Interviewer: The target is a DUF3310 domain-containing protein from Caudoviricetes: MTDHDAVNHPRHYTSHPSGVECLQITRLLSFDAGNAVKYVWRTDLKNGLEDLDKARFYLADHLREIGQYATMPTRAIVLLDLVARAEVELHGRGHYRPRFFRAMVLGDTAAAHLIVNTHLEEIQP

The starting nanobody, numbered sequentially along the chain, is: EVQLVESGGGLVQAGGSLRLSCVASGITDDSDFMAWYRQPPGNERDWVATISPKEGHIADSVKGRFTVSRDNAKNTLYLQMNSLEPEDTATYYCWDFDYQIWGQGTLVTVSS

Structure prediction before any mutation:
Amino acid sequence: MTDHDAVNHPRHYTSHPSGVECLQITRLLSFDAGNAVKYVWRTDLKNGLEDLDKARFYLADHLREIGQYATMPTRAIVLLDLVARAEVELHGRGHYRPRFFRAMVLGDTAAAHLIVNTHLEEIQP
Amino acid sequence: EVQLVESGGGLVQAGGSLRLSCVASGITDDSDFMAWYRQPPGNERDWVATISPKEGHIADSVKGRFTVSRDNAKNTLYLQMNSLEPEDTATYYCWDFDYQIWGQGTLVTVSS
Repeated sequence: MTDHDAVNHPRHYTSHPSGVECLQITRLLSFDAGNAVKYVWRTDLKNGLEDLDKARFYLADHLREIGQYATMPTRAIVLLDLVARAEVELHGRGHYRPRFFRAMVLGDTAAAHLIVNTHLEEIQP
Repeated sequence: EVQLVESGGGLVQAGGSLRLSCVASGITDDSDFMAWYRQPPGNERDWVATISPKEGHIADSVKGRFTVSRDNAKNTLYLQMNSLEPEDTATYYCWDFDYQIWGQGTLVTVSS
């Protein structure tokens, strides 16, 4: 498969073991919260450390400019819950990814930021 | 089976202090990320504090008055609440991000 298909239909945005697509969630969220979800989503598919650092940036911006909570429409909560459950099956419950998605289910950007930052510090001494 | 049991709630006058405890049972390893949430009467659950292996993070509305800590030897998460105000009245819940479970809650009532 060529990069043409990846450019037109980037896999890091369109598929997940839960059956949920990234855009189904991110189009429902604010810019910062949506980007945070997008970049954590991508860490398994593309530039893991760089994408996680970008997710941290958007979570920090949200905390500074908006607050400790993101507005979570019911549909986003349902979809994020499906993603979080699938992430536990894939990575185990102690992994930063299911922790992050669960924090976003609760709209808790402070917890999400702490989870992402803790992982980055563990892998970047 | 993993369970979280909160305790330490009760009736307290404004300006007073309480320490809440959340004891985790059935856990063989320490939970890395745990949190306190509260639900005021007639309202939705609201975040209060989160603790990680390295640090705690406190909601702005209670910063300077509340402190989160834990005792890993006892598998216990604490919330120290000082300078309590009537608006702190709520059921306080413990949450574990690793096991994705809630406790049953402990009621805190702050009277004027």

Designer: All structures and binding effects here come from computation rather than measurement.

Interviewer: What happens with S52F and P53K in CDR2?

Designer: Ser52 rests against the target's Leu114, and Pro53 grazes its Thr118. The mutant is predicted to bind better and becomes the reference, our running best. Phe52 covers Leu114 and Thr118, while Lys53 packs on Thr118 and forms a salt bridge with the target's Glu122, despite lying near the like-charged Arg99. Either mutation could explain the gain.

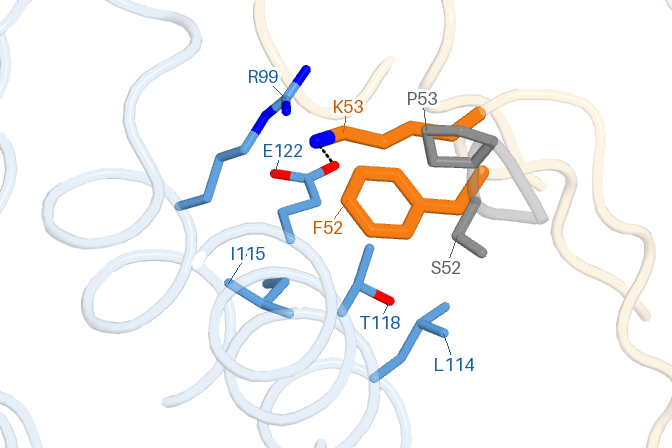
S52F and P53K near target Leu114, Thr118 and Glu122, with old side chains gray, new ones orange and target residues blue. Throughout, dashed lines are the polar contacts of just the one model drawn; the text follows the consensus of the predictions, so the two can differ.

Interviewer: And W95M in CDR3?

Designer: Trp95 only brushes the target's Leu106. The mutant scores about level with the reference, which stays. Met95 makes no lasting contact, so the tryptophan probably contributes little here.

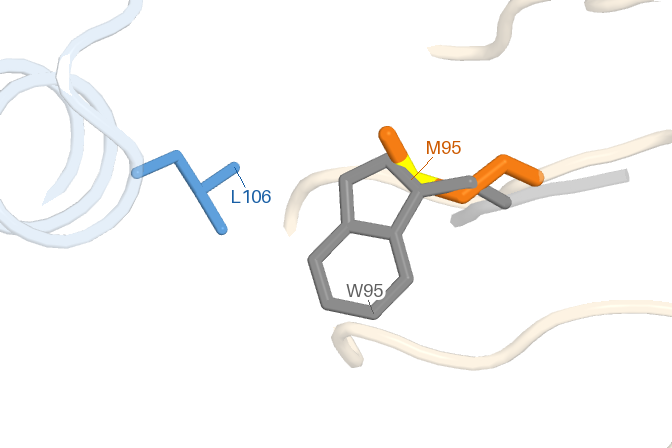
W95M beside target Leu106.

Interviewer: What about D32N in CDR1, with F97I and Q100F in CDR3?

Designer: Asp32 pairs with the target's Arg99, Phe97 lies against its Arg99, Arg102, Ala103 and Ile115, and Gln100 meets Arg102. This mutant outperforms in silico, so all three mutations carry forward. Asn32 gives up the salt bridge. Ile97 leaves Ile115 but gains a backbone hydrogen bond to Arg102, and Phe100 extends to the target's Val105. Better nonpolar packing may outweigh the lost charge pair.

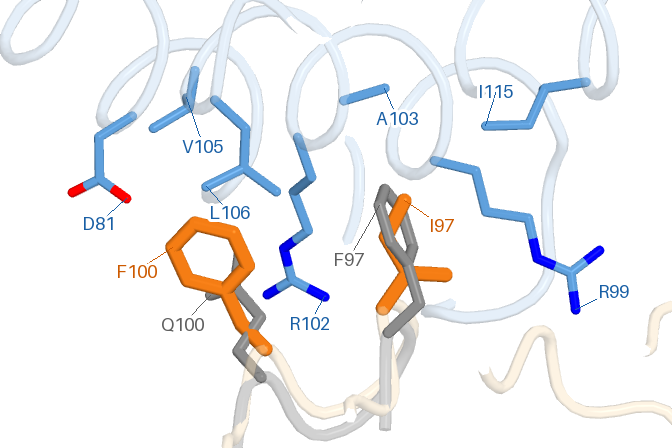
F97I and Q100F near target Arg99, Arg102, Ala103 and Val105.

Interviewer: How do T50S and F52L fare?

Designer: Both CDR2 residues touch the target's Leu114, and Phe52 also reaches its Arg99 and Thr118. The pair scores below the reference. Ser50 hardly reaches Leu114, and Leu52 loses Arg99, suggesting that smaller side chains cover this helical surface less well.

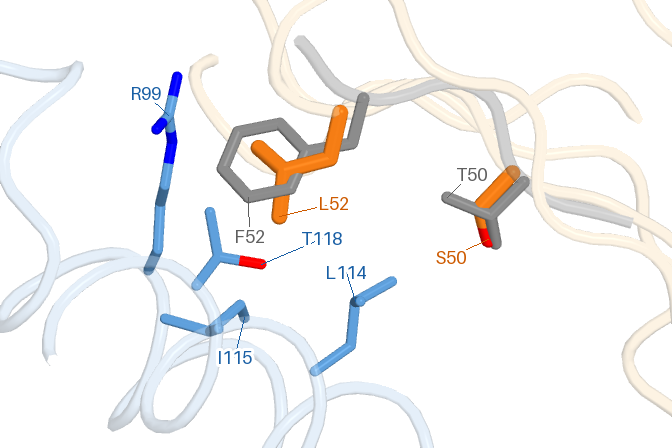
T50S and F52L near target Arg99, Leu114 and Thr118.

Interviewer: What do D98P and F100W do?

Designer: Asp98 packs against the target's Arg93, makes a salt bridge with its Arg99 and has a backbone hydrogen bond to Arg102. Phe100 sits on Arg102 and Val105. The mutant is predicted to bind far worse, with no reliable binding pose. Proline removes the charge and constrains the backbone, while tryptophan may be too bulky.

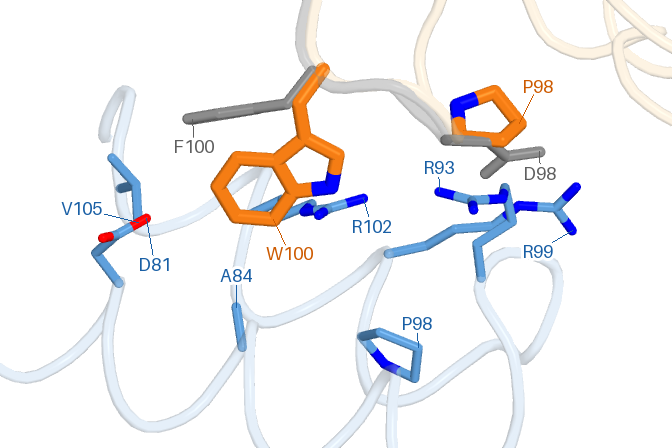
D98P and F100W laid onto the reference pose, near target Arg93, Arg99, Arg102 and Val105.

Interviewer: And Y99H alone?

Designer: The binder's Tyr99 leans on the target's Arg93. Histidine there is far inferior by the score, and the complex becomes uncertain. A large aromatic face suits arginine's flat, charged tip, and the smaller ring may be a poor substitute.

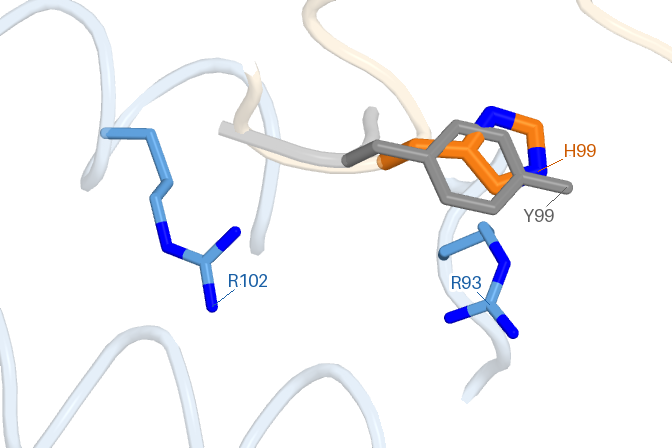
Y99H near target Arg93 and Arg102.

Interviewer: Suppose S31N in CDR1 comes with D98M and Y99R?

Designer: Ser31 skims the target's Arg99, Asp98 engages its arginine cluster, and Tyr99 contacts Arg93. The combination underperforms badly in silico and has no dependable pose. Trading a negative charge for a positive one beside those arginines plausibly causes repulsion.

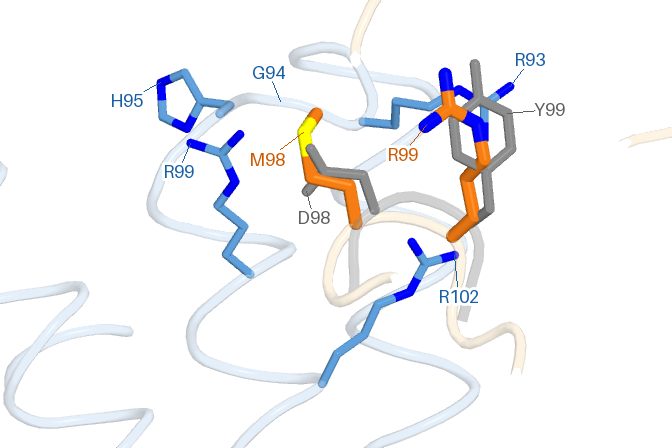
D98M and Y99R laid onto the reference pose, near target Arg93, Arg99 and Arg102.

Interviewer: What about H57K in CDR2 with I97R?

Designer: His57 touches the target's Leu114, and Ile97 nestles against its Arg99, Arg102 and Ala103. This scores far below the reference, without a convincing placement. Both mutations put positive charge where nonpolar packing seems useful, and Arg97 would also face like charges.

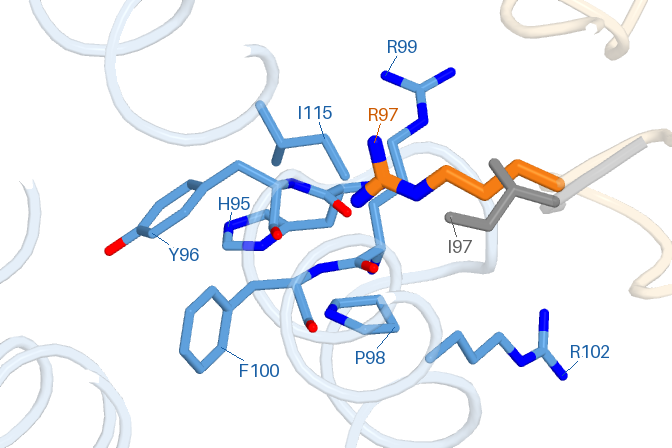
I97R laid onto the reference pose, near target Arg99, Arg102 and Ile115.

Interviewer: How about N32W and D98Y?

Designer: Asn32 makes only glancing contact with the target's Arg99, Asp98's salt-bridge partner. Predicted binding is much worse, and no clear pose emerges. Aromatic rings can stack on arginine, but these may crowd the site, and neither replaces the negative charge.

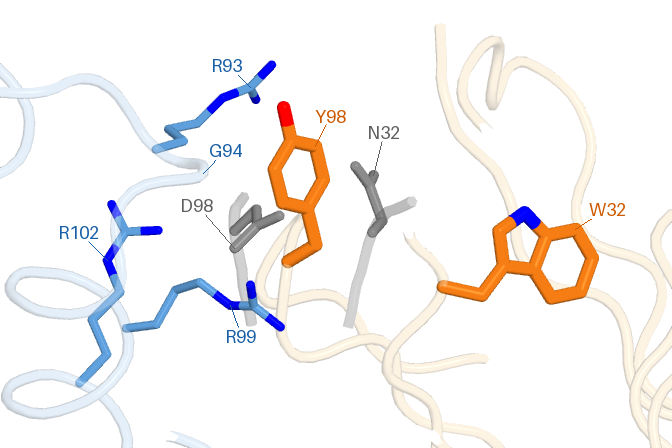
N32W and D98Y near target Arg93, Arg99 and Arg102.

Interviewer: And H57I, D98K and F100E together?

Designer: His57 contacts the target's Leu114, Asp98 its arginines, and Phe100 its Arg102 and Val105. The mutant is greatly inferior by the score, with its position unresolved. Lys98 would face positive charges, and Glu100 gives up a nonpolar ring; either could be costly.

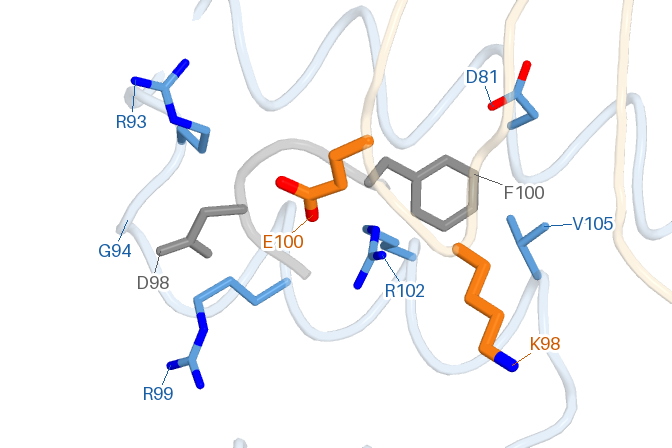
D98K and F100E near target Arg93, Arg99, Arg102 and Val105.

Interviewer: What comes of F52P with Y99W?

Designer: Phe52 spans the target's Arg99, Leu114 and Thr118, while Tyr99 lies on its Arg93. The mutant underperforms in silico. Trp99 keeps the Arg93 contact, but Pro52 scarcely touches Leu114 and Thr118, making the lost packing the likelier cause.

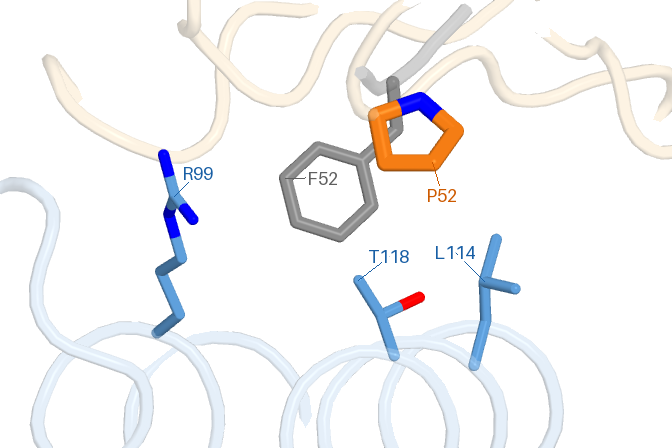
F52P near target Arg99, Leu114 and Thr118.

Interviewer: And W95F?

Designer: In the current reference, Trp95 packs against the target's Leu106. The mutant scores far above it and becomes the new reference. Phe95 keeps that contact, the binder's Phe100 now joins it on Leu106, and Ser31 gains a backbone hydrogen bond to the target's Arg99. A compact ring may let neighbors settle closer while holding a contact that methionine, in an earlier background, does not.

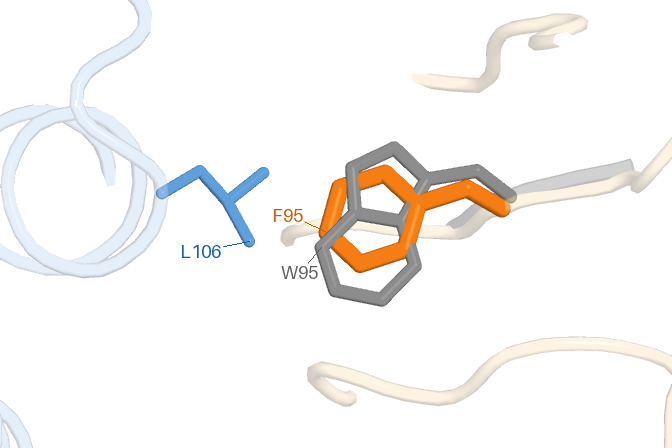
W95F beside target Leu106.

Interviewer: What about S31I and D98L?

Designer: Ser31 has that hydrogen bond to the target's Arg99. Asp98 pairs with the same arginine and has backbone hydrogen bonds to Arg93 and Arg102. The mutant is predicted to bind much worse, and its pose is unreliable. Leucine roughly resembles aspartate in shape, which hints that charge matters, though Ile31 may share the blame.

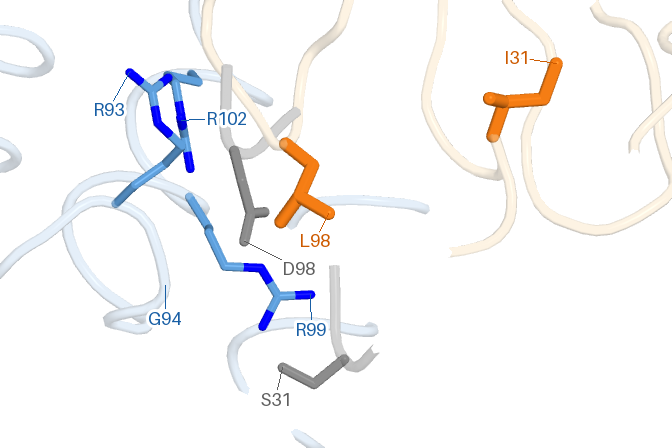
S31I and D98L near target Arg93, Arg99 and Arg102.

Interviewer: How do N32D, K53W and Y99Q compare?

Designer: Asn32 grazes the target's Arg99, Lys53 meets its Thr118 and Glu122, and Tyr99 covers Arg93. Together they score far below the reference. Asp32 does not regain its original salt bridge, Trp53 touches Glu122 without a charge pair, and Gln99 hardly reaches Arg93. The binder's framework also loses hydrogen bonds to the target's Tyr69, so several losses probably add up.

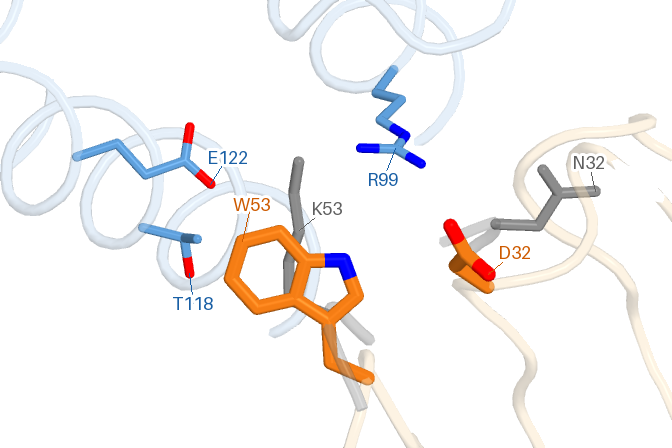
N32D and K53W near target Arg99, Thr118 and Glu122.

Interviewer: And S31N, F52M and F100Y?

Designer: Ser31 bonds to the target's Arg99, Phe52 now covers its Arg99, Leu114, Ile115 and Thr118, and Phe100 spans Arg102, Val105 and Leu106. This mutant underperforms by a wide margin in silico. Asn31 keeps the backbone bond, but Met52 loses Ile115 and Tyr100 retains only Arg102. Reduced hydrophobic contact is the likely cost.

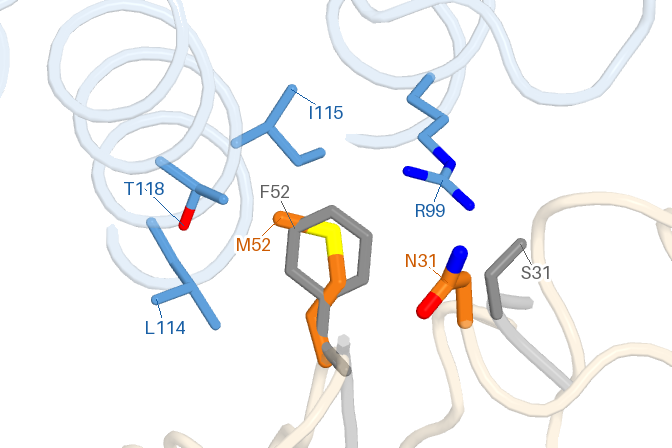
S31N and F52M near target Arg99, Leu114, Ile115 and Thr118.

Interviewer: What happens with F95Y, D98S and Y99I?

Designer: Phe95 rests on the target's Leu106, Asp98 sits among its arginines, and Tyr99 touches Arg93. The mutant is far inferior by the score, with no trustworthy pose. It removes a charge and a ring beside the arginines and adds a hydroxyl near leucine, but those effects can't be separated.

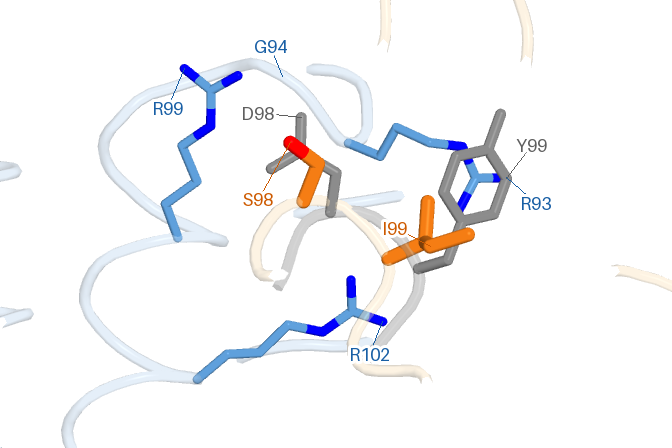
D98S and Y99I laid onto the reference pose, near target Arg93, Arg99 and Arg102.

Interviewer: And F100I alone?

Designer: Phe100 lies across the target's Arg102, Val105 and Leu106. Isoleucine is predicted to bind far worse and touches only Arg102. Being nonpolar is apparently insufficient; the position seems to need phenylalanine's reach and flat shape.

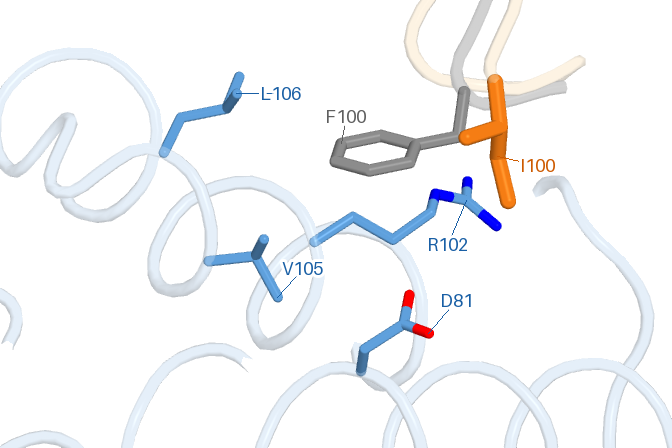
F100I near target Arg102, Val105 and Leu106.

Interviewer: Which design comes out best overall?

Designer: The one carrying D32N, S52F, P53K, W95F, F97I and Q100F. It scores far above the start, with a confidently predicted interface: EVQLVESGGGLVQAGGSLRLSCVASGITDDSNFMAWYRQPPGNERDWVATIFKKEGHIADSVKGRFTVSRDNAKNTLYLQMNSLEPEDTATYYCFDIDYFIWGQGTLVTVSS

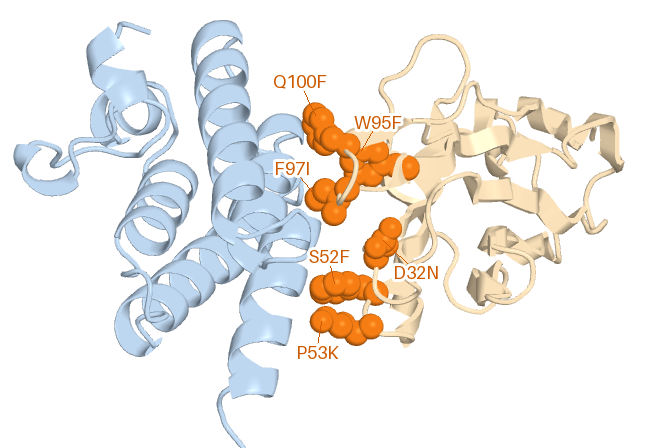
The final complex, with the target pale blue, the binder pale orange and side chains that differ from the start as orange spheres.

Interviewer: What does this target want from a binder?

Designer: The predictions favor phenylalanines on its nonpolar helical patches: at binder position 52 over Leu114, Ile115 and Thr118, at 95 against Leu106, and at 100 across Arg102, Val105 and Leu106. They also favor nonpolar Ile97 by the target's Ala103 and positive Lys53 opposite its Glu122, though neither is tested alone. Throughout the best design's framework contacts, hydrogen bonding matters in the modelled pose, with Tyr37 meeting the target's Asp108, and Asp46 and Trp47 its Tyr69.

At the target's Arg93, Arg99 and Arg102, the predictions favor negative Asp98 and a large aromatic such as Tyr99. Every mutant that replaces Asp98 scores far lower, although each carries other mutations too. They argue against positive charges at binder positions 97 to 99, smaller or non-aromatic side chains at 52, 99 and 100, and a return to bulky tryptophan at 95.